# Mutating an antibody against ribosomal protein uS3

Target, bacterial small ribosomal subunit protein uS3: MGQKVNPIGFRVGISRDWSSRWFAGKKDYADFALEDLEIRKILKKKFELAGIKSVDIERSLNEITIIVKVSKPGMVIGKGGLLAEEAKDLLKKATKSKVSLNVEEVKVPEIEAQLVADYICRQLKRRLPYRRVASAAATSAMDRGAKGVRIRLAGLLSGGNSIARTEIVYKGSVPAQTLRADIDYARVHCLMLYGMIGVKVWIYKGELEI

Starting antibody Fv: VH: QVQLQESGPGLVAPSQSLSITCTVSGFSLTGALMNWVRQPPGKGLEWLGMIFTARDTYYNSALKSRLSISKDNSKSQVFLKMNSLHTDDTARYYCARDFYPPMDYWGQGTTLTVSS VL: DIVLTQSPASLSASVGETVTITCRASGNIGKTLAWYQQKQGKSPQLLVYSADYLADGVPSRFSGSGSGTQYSLKINSLQPEDFGSYYCQHEDDGSDTFGGGTKLEIK

Predicted starting complex, target first:
């Protein structure tokens, strides 16, 4: 289990540009927080195949603006915008607010921790060798501009007749605790036929400008 | 943007060898799984093989003795070689990528005619 | 090796109809099955992977289902652009195979 600092949890409190942004008094805070959770739940379920990196929610007086960053924007927009309109209708019903849904393309999926973790999981399900899967993903991230990569796999990595183990692959270095480091982190629970494999990915993208 | 383009000889005599190159761009070939698929005229798709790394290369069991798949990550190229060609090997040959999210990008294919 | 049997081999339908194409595997493949569409003279395009996950840009009128040895592709409210050939494929690292295909023609 990771005793190390969770880079996403550490950084979310400082850099919030991909999360929720709104102002509320005490009375409305709990309602907005619960509503944000429901919005993310609806979008994750409806668009789980689109490769969601993040869902950013901004609120103004009478309007909710939602920015969905995905690797496959066509899966969210659909032909003639039909899928996006379906999603807006679902969100309008759930929030009883005017909803604006913006879809942004993730241009370099190889350096996005969530997408890399999801890809590793799929390759493990295809029974490709876990060391080579992790190493190739780390190398691809470095090829596409990452400054450091760390990938941790834990579980029955060699199948159901094996012993649980941990495998760590890294390229470059990943600073652990610095406010200037742009570290993208993700964790995926990869459900295999014979059990669960934990996949953790850290991608160092460089220093943030303050 | 992801692009795949096959290039090959077009026409080859029986008993000779085929070499087809798939040139890719817009993604890292190192982390991608690449497939080769063929389609004889008027017939269905036939999977030939796939490559992830040099040590993770898999072939259609019926064709395995005649196939070799390799890649050069630095040149962004995947190679298909097939020996001892028959007229039955006449087909359109495709390369196809599998990457995350699982997305299937196919080249436009290149036609091979095996004729004496 | 796993053998995939697709049915029907051909199918005629009108715009607006709903059709279902089936794929039977010779053994349990644990949802490692994909569906492809190929229009005349074009490269195949992925529709569905892992039995029931839609690929990028695929309209919601397409759906995949199944488990074990029995799998289906359903197309609701056919559109003119849906006519062409459909193939199932087993997604294993050592036995990837295609079904024989289903040609969907306009009535």
């Amino acid at each position: 289990m990771g005793q190390k600092v969770n880079p996403i949890g550490f950084r979310v409190g400082i850099s919030r540009d991909w999360s929720s942004r709104w102002f509320a008094g005490k009375k409305d805070y709990a309602d907005f927080a619960l509503e944000d959770l429901e919005i993310r739940k609806i979008l994750k379920k409806k668009f789980e195949l689109a490769g969601i990196k993040s869902v950013d929610i901004e609120r103004s007086l009478n309007e909710i603006t939602i920015i969905v960053k995905v690797s496959k924007p066509g899966m969210v927009i659909g032909k003639g915008g039909l899928l996006a309109e379906e999603a807006k209708d679902l969100l309008k019903k759930a929030t009883k607010s005017k909803v604006s849904l913006n879809v942004e393309e993730v241009k370099v999926p190889e350096i996005e921790a969530q997408l890399v973790a999801d890809y590793i999981c799929r390759q493990l399900k295809r029974r490709l060798p876990y060391r080579r899967v992790a190493s190739a993903a780390a190398t691809s991230a470095m090829d596409r501009g990452a400054k450091g990569v760390r990938i941790r796999l834990a579980g029955l990595l060699s199948g159901g007749n094996s012993i649980a183990r941990t495998e760590i692959v890294y390229k470059g270095s990943v600073p652990a605790q610095t406010l200037r480091a742009d570290i993208d982190y993700a964790r995926v629970h990869c459900l295999m036929l014979y059990g669960m494999i934990g996949v953790k990915v850290w991608i160092y993208k460089g220093e943030l400008e303050i | 943007q992801v692009q795949l383009q096959e290039s090959g000889p077009g026409l080859v005599a029986p008993s000779q060898s085929l070499s087809i190159t798939c040139t890719v761009s817009g993604f890292s070939l190192t982390g991608a799984l690449m497939n080769w698929v063929r389609q004889p005229p008027g017939k269905g798709l036939e999977w030939l093989g796939m490559i992830f790394t040099a040590r993770d290369t898999y072939y259609n069991s019926a064709l395995k003795s005649r196939l070799s798949i390799s890649k050069d990550n630095s040149k962004s190229q995947v190679f298909l070689k097939m020996n001892s060609l028959h007229t039955d090997d006449t087909a359109r040959y495709y390369c196809a990528r599998d990457f995350y999210p699982p997305m299937d990008y196919w080249g436009q294919g290149t036609t091979l005619t095996v004729s004496s | 090796d796993i053998v995939l049997t697709q049915s029907p081999a051909s199918l005629s339908a009108s715009v607006g109809e709903t059709v279902t194409i089936t794929c039977r595997a010779s053994g349990n493949i644990g949802k490692t099955l994909a569906w492809y569409q190929q229009k005349q003279g074009k490269s195949p395009q992925l529709l569905v992977y892992s039995a029931d996950y839609l690929a990028d840009g695929v309209p919601s009128r397409f759906s995949g289902s199944g488990s074990g040895t029995q799998y289906s592709l359903k197309i609701n409210s056919l559109q003119p652009e849906d006519f062409g050939s459909y193939y199932c494929q087993h997604e294993d690292d050592g036995s990837d195979t295609f079904g024989g295909g289903t040609k969907l023609e306009i009535k």

The site centers on two target helices and the loop between them, rich in arginine (Arg122, Arg126, Arg127, Arg132) with nonpolar patches around Tyr119, Leu128 and Ala136. Antibody residues are marked heavy-chain or light-chain and numbered sequentially along each chain. All structures are modeled, so every binding effect is a prediction, not a measurement.

## Round 1: heavy-chain Gly31 to Arg and Arg55 to Leu

In CDR-H1, Gly31's backbone hydrogen-bonds to target Tyr119 and Ser140. In CDR-H2, Arg55 lies against the like-charged target Arg132. What do these mutations do to the strength of the complex?

Result: They are predicted to weaken it greatly. No reliable binding mode emerges, and neither mutation can be blamed separately. The starting design remains the running best.

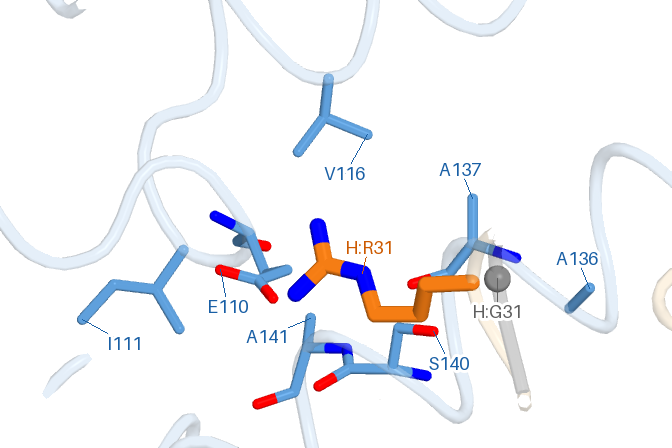
Heavy-chain Gly31 to Arg near target Glu110, Ala136 and Ser140, with the old residue gray, the new orange and the target blue. Throughout, dashed lines are the polar contacts of just the one model drawn; only those that persist from model to model count as bonds in the text.

## Round 2: heavy-chain Ala32 to Arg

This CDR-H1 alanine only grazes target Tyr119. Does arginine make the antibody less sticky?

Result: Yes, far less sticky in the prediction, with no dependable pose. A long, positive side chain probably fits poorly so near an arginine-rich surface.

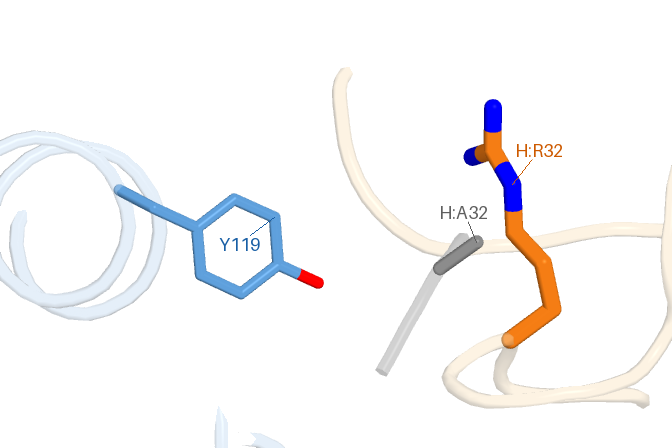
Heavy-chain Ala32 to Arg beside target Tyr119.

## Round 3: heavy-chain Gly31 to Asp

Gly31 reaches target Tyr119 and Ser140 through its backbone alone. Does aspartate leave affinity intact?

Result: No, predicted affinity drops sharply and the pose becomes uncertain. The acid may be unwelcome near target Asp143.

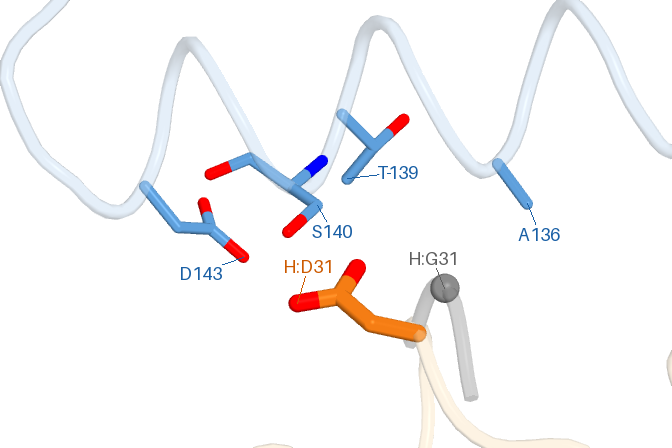
Heavy-chain Gly31 to Asp near target Thr139, Ser140 and Asp143.

## Round 4: heavy-chain Pro101 to Tyr and light-chain Gly30 to Ile

Pro101, in CDR-H3, rests on target Lys72, while Gly30, in CDR-L1, has no lasting contact. Does this variant bind better or worse than the running best?

Result: Better; predicted binding improves, and it becomes the running best. Tyr101 packs against target Leu49 and Lys72 and hydrogen-bonds to Leu49's backbone, while Ile30 meets target Leu193. Both plausibly bury more nonpolar surface, though their shares are unknown.

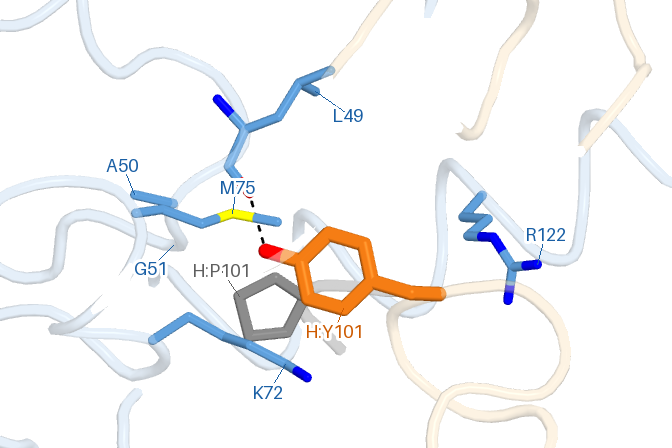
Heavy-chain Pro101 to Tyr near target Leu49 and Lys72.

## Round 5: light-chain Glu91 to Tyr

This CDR-L3 glutamate forms salt bridges with target Arg122 and Arg126. What does tyrosine do to the complex?

Result: It weakens the modeled complex severely, leaving no credible pose. Removing a partner for these arginines, with nothing to compensate, is a likely cause.

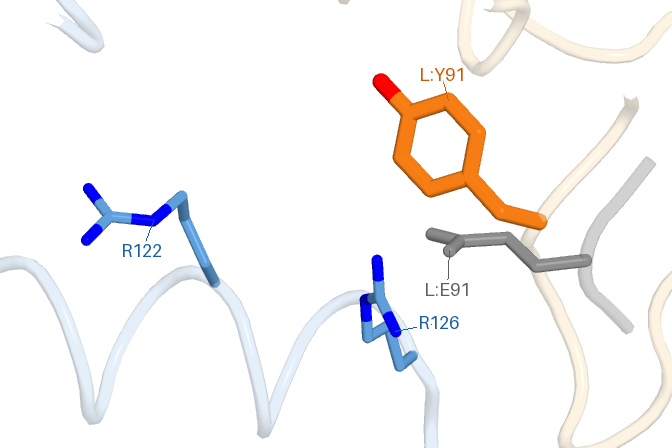
Light-chain Glu91 to Tyr beside target Arg122 and Arg126.

## Round 6: heavy-chain Gly26 to Glu

Gly26, in CDR-H1, hydrogen-bonds through its backbone to target Arg144. Is the glutamate variant less sticky?

Result: No, it is predicted to be about equally sticky, and is not kept. The backbone bond persists and no salt bridge forms, so the side chain apparently adds little.

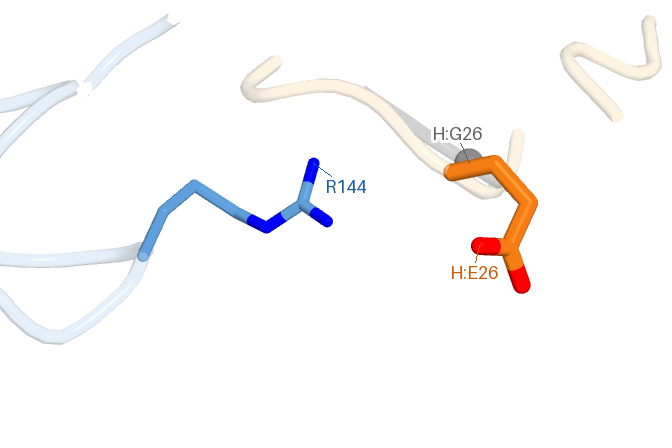
Heavy-chain Gly26 to Glu beside target Arg144.

## Round 7: heavy-chain Gly31 to Glu

Gly31 still bonds to target Tyr119 and Ser140. Does affinity survive a longer acid here?

Result: No, computed affinity falls steeply, without a trustworthy pose. Every charged replacement here has fared badly, suggesting that this patch accommodates charge poorly.

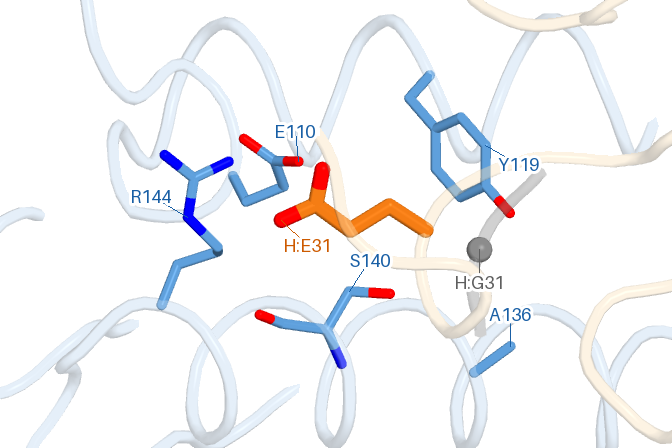
Heavy-chain Gly31 to Glu near target Glu110, Tyr119 and Ser140.

## Round 8: heavy-chain Phe52 to Gly and Asp104 to Tyr, light-chain Asp93 to Asn

Phe52, in CDR-H2, covers target Leu128, Arg132, Val133 and Ala136. Asp104 (CDR-H3) and Asp93 (CDR-L3) form salt bridges with target Lys72 and Arg127, respectively. Is binding better or worse?

Result: Worse; predicted binding drops. Gly52 and Tyr104 make no steady contact, Asn93 touches target Leu128, and the antibody shifts. Lost packing and lost charge pairs could both contribute.

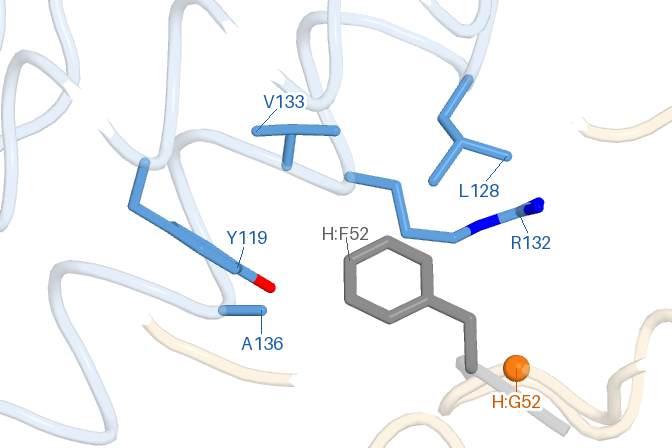
Heavy-chain Phe52 to Gly near target Leu128, Arg132, Val133 and Ala136.

## Round 9: heavy-chain Phe99 to Asp, Tyr101 to Asn and Pro102 to Glu

In CDR-H3, Phe99 packs against target Glu110 and Tyr119, Tyr101 contacts target Leu49 and Lys72, and Pro102 brushes target Arg122. How does the complex's strength change?

Result: It is predicted to weaken greatly, and no convincing pose remains. Added negative charge apparently cannot replace two aromatic rings, although no mutation is isolated.

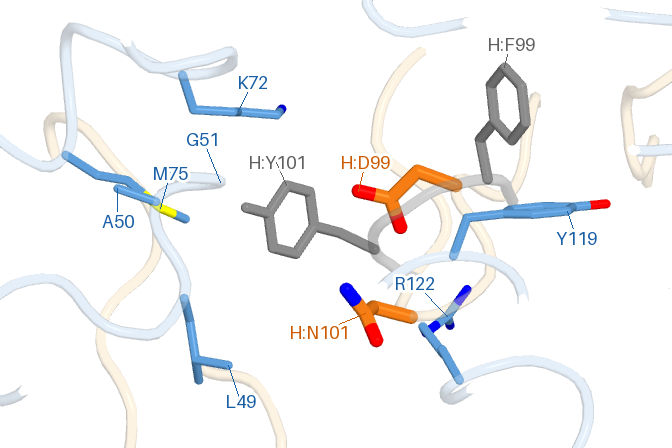
Heavy-chain Tyr101 to Asn and Phe99 to Asp near target Leu49, Lys72 and Tyr119.

## Round 10: heavy-chain Phe52 to Tyr and Thr53 to Val

Phe52 fills the patch around target Val133, and neighboring Thr53 leans on target Arg132. Does the antibody become less sticky?

Result: Yes, the model makes it much less sticky, with no reliable pose. Tyrosine's hydroxyl may crowd the nonpolar patch, or threonine's may be missed.

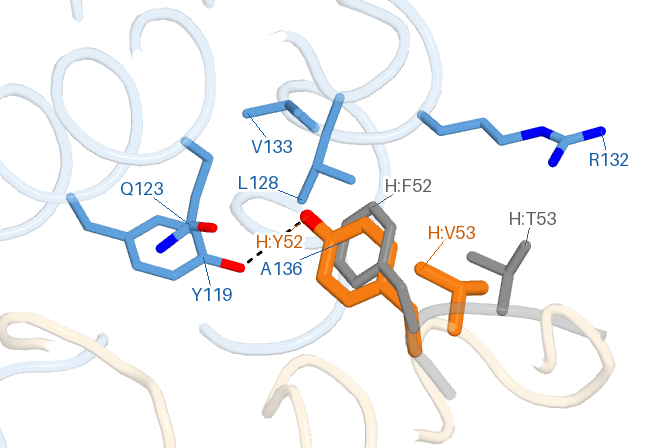
Heavy-chain Phe52 to Tyr and Thr53 to Val near target Leu128, Arg132 and Val133.

## Round 11: light-chain Asp93 to Gln

Asp93 packs against target Arg127 and forms a salt bridge with it. Does glutamine leave affinity intact?

Result: Predicted affinity actually increases, giving a new running best. Gln93 makes a backbone-to-backbone hydrogen bond with target Arg126, and light-chain Asp92 takes over the Arg127 salt bridge. The loop seems to gain a bond without sacrificing the charge pair.

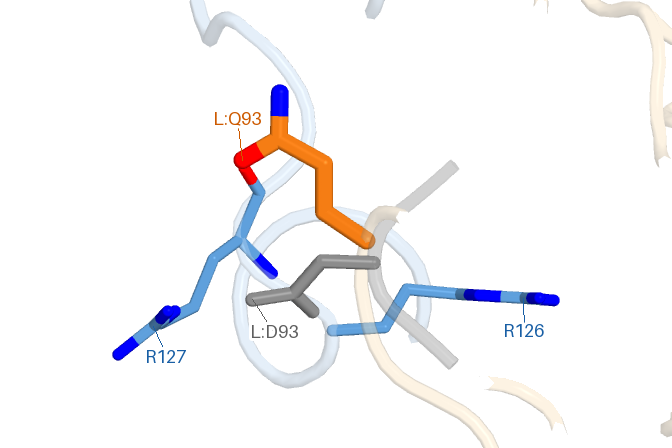
Light-chain Asp93 to Gln beside target Arg126 and Arg127.

## Round 12: heavy-chain Leu33 to Ile

This CDR-H1 leucine touches target Gln123, Arg126 and Leu128. Does its isomer bind better or worse?

Result: Worse; modeled binding drops. Of those contacts, Ile33 keeps only Leu128, probably because branching nearer the backbone changes its reach.

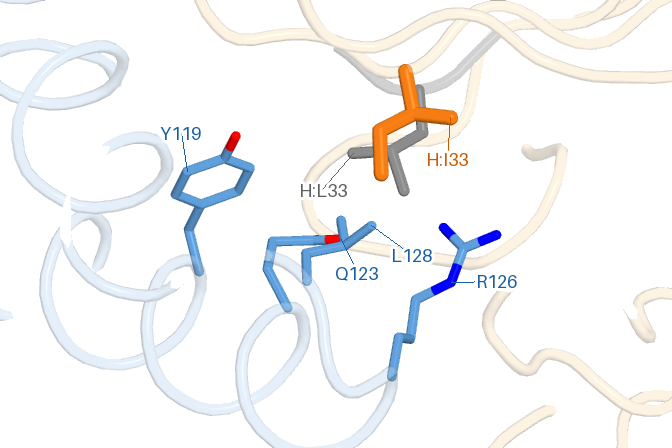
Heavy-chain Leu33 to Ile near target Gln123, Arg126 and Leu128.

## Round 13: heavy-chain Gly31 to His

Gly31 retains its backbone bonds to target Tyr119 and Ser140. What does histidine do to the complex?

Result: It strengthens the predicted complex and is carried forward. His31 packs against target Ala136, Thr139 and Ser140. The pose shifts: heavy-chain Tyr100 gains target Glu110 and Val116, while heavy-chain Ser28 loses its bonds to target Glu110 and Ser140. A mostly neutral ring may suit this patch where charged groups did not, though those were tested in earlier designs.

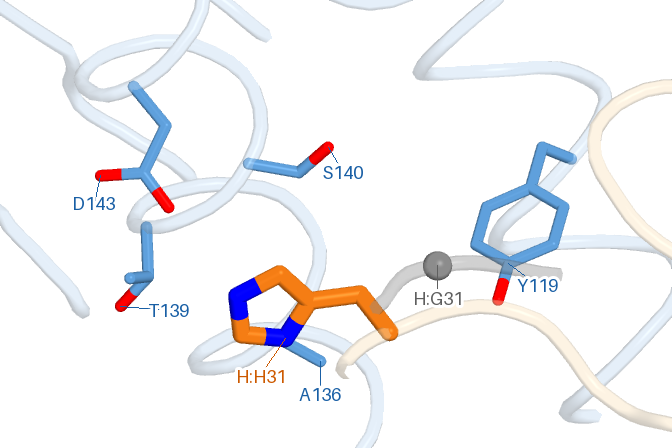
Heavy-chain Gly31 to His near target Ala136, Thr139 and Ser140.

## Round 14: light-chain Glu91 to Ser

Glu91 now pairs with target Arg122 and lies against Arg126. Is the serine variant less sticky?

Result: Yes, far less, according to the prediction. Ser91 hydrogen-bonds to target Arg126, but the antibody moves and heavy-chain Phe52 loses target Arg132 and Ala136. The uncompensated loss of a salt bridge may unsettle the wider interface.

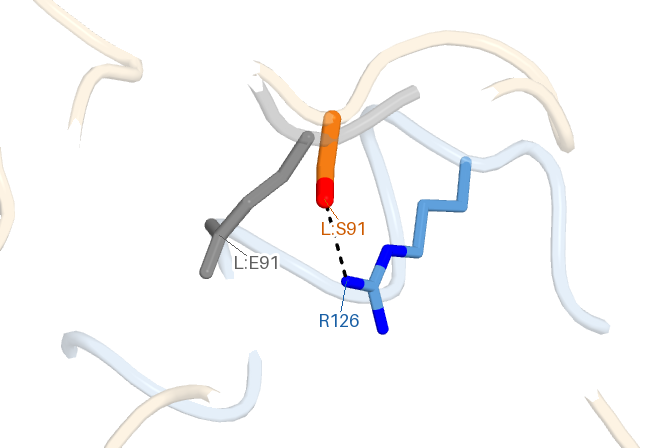
Light-chain Glu91 to Ser beside target Arg126.

## Round 15: heavy-chain Asp98 to Glu, light-chain Glu91 to Ser and Asp92 to Tyr

All three acids form salt bridges with the target: Asp98 (CDR-H3) with Arg122 and Arg126, Glu91 with Arg122, and Asp92 (CDR-L3) with Arg127. Does affinity stay intact?

Result: Predicted affinity rises, and this becomes the running best. In a shifted pose, Glu98 keeps both bridges and adds a hydrogen bond to target Gln123, while Ser91 and Tyr92 only skim the target. Since Ser91 alone is harmful, one or both accompanying mutations must compensate, perhaps through glutamate's longer reach.

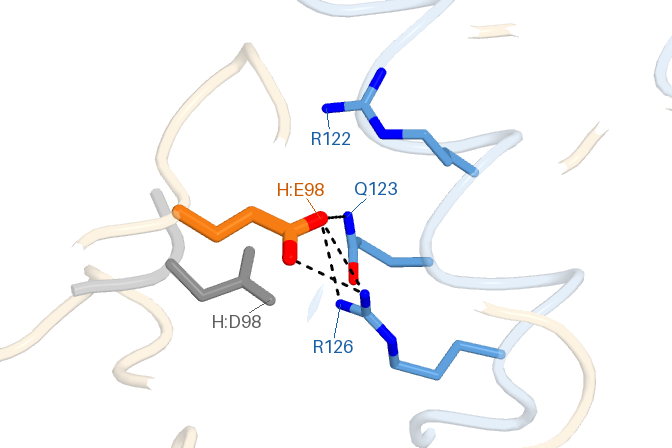
Heavy-chain Asp98 to Glu near target Arg122, Gln123 and Arg126.

## Round 16: heavy-chain Phe52 to Gly

Phe52 again spans target Leu128, Arg132, Val133 and Ala136. With glycine as the only mutation, is binding better or worse?

Result: Much worse in the prediction, with no dependable pose. The ring appears to anchor the antibody on this patch.

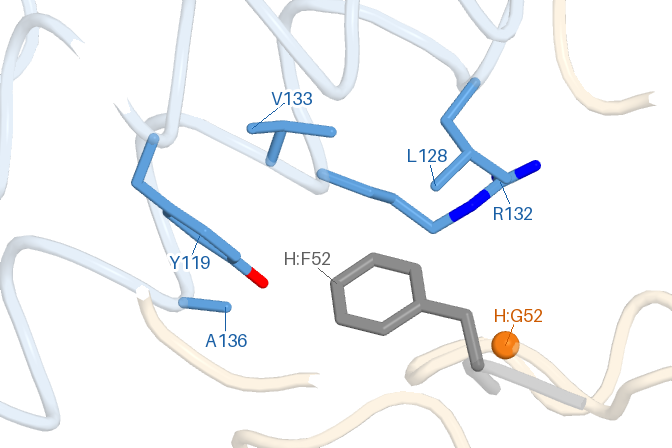
Heavy-chain Phe52 to Gly near target Leu128, Arg132, Val133 and Ala136.

## Round 17: heavy-chain Tyr101 to Phe

Tyr101 now rests on target Leu115. What does removing its hydroxyl do to the complex?

Result: Nothing notable is predicted, so tyrosine stays. Phe101 keeps target Leu115 and adds Pro109, suggesting that the hydroxyl is dispensable in this pose.

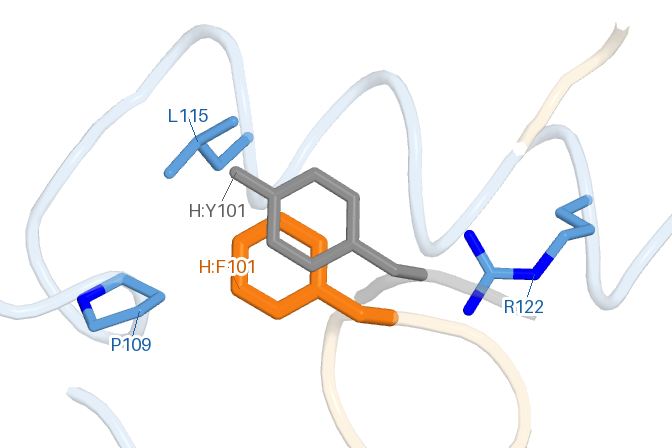
Heavy-chain Tyr101 to Phe near target Pro109 and Leu115.

## The overall best

The round 15 design is predicted to bind far better than the start, with a confidently modeled interface. It carries heavy-chain His31, Glu98 and Tyr101, and light-chain Ile30, Ser91, Tyr92 and Gln93.

Final sequence: VH: QVQLQESGPGLVAPSQSLSITCTVSGFSLTHALMNWVRQPPGKGLEWLGMIFTARDTYYNSALKSRLSISKDNSKSQVFLKMNSLHTDDTARYYCAREFYYPMDYWGQGTTLTVSS VL: DIVLTQSPASLSASVGETVTITCRASGNIIKTLAWYQQKQGKSPQLLVYSADYLADGVPSRFSGSGSGTQYSLKINSLQPEDFGSYYCQHSYQGSDTFGGGTKLEIK

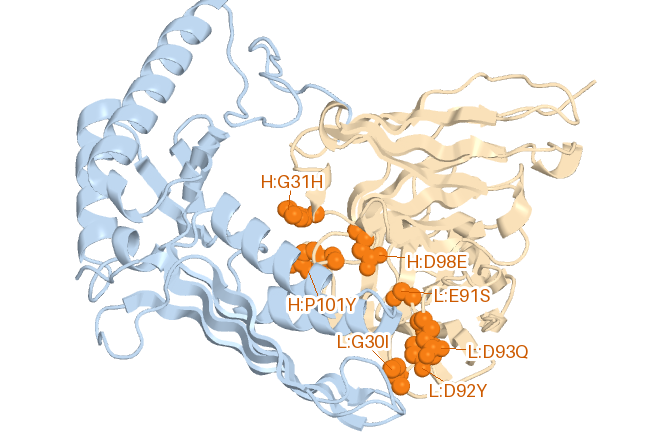
The final complex, with the target pale blue, the antibody pale orange and side chains that differ from the start as orange spheres.

## What this target wants

The predictions favor well-placed acids over simply more acids. Heavy-chain Glu98 pairs with target Arg122 and Arg126, light-chain Asp96 with Arg126, and heavy-chain Asp56 with Arg132. Neutral light-chain Gln93 and Gly94 bind the backbone of target Lys125 and Arg126.

Around these, they favor close packing: phenylalanine at heavy-chain 52 over target Leu128 and Val133, leucine at heavy-chain 33 against Arg126, and histidine at heavy-chain 31 on Ala136 and Thr139. Aromatic rings at heavy-chain 99 to 101 cover target Glu110, Leu115 and Tyr119, while light-chain Ile30 meets Leu193.

They disfavor charged residues at heavy-chain 31, arginine at 32, isoleucine at 33, glycine at 52 and trading the CDR-H3 rings for polar groups. They also disfavor removing light-chain Glu91 without compensating changes nearby.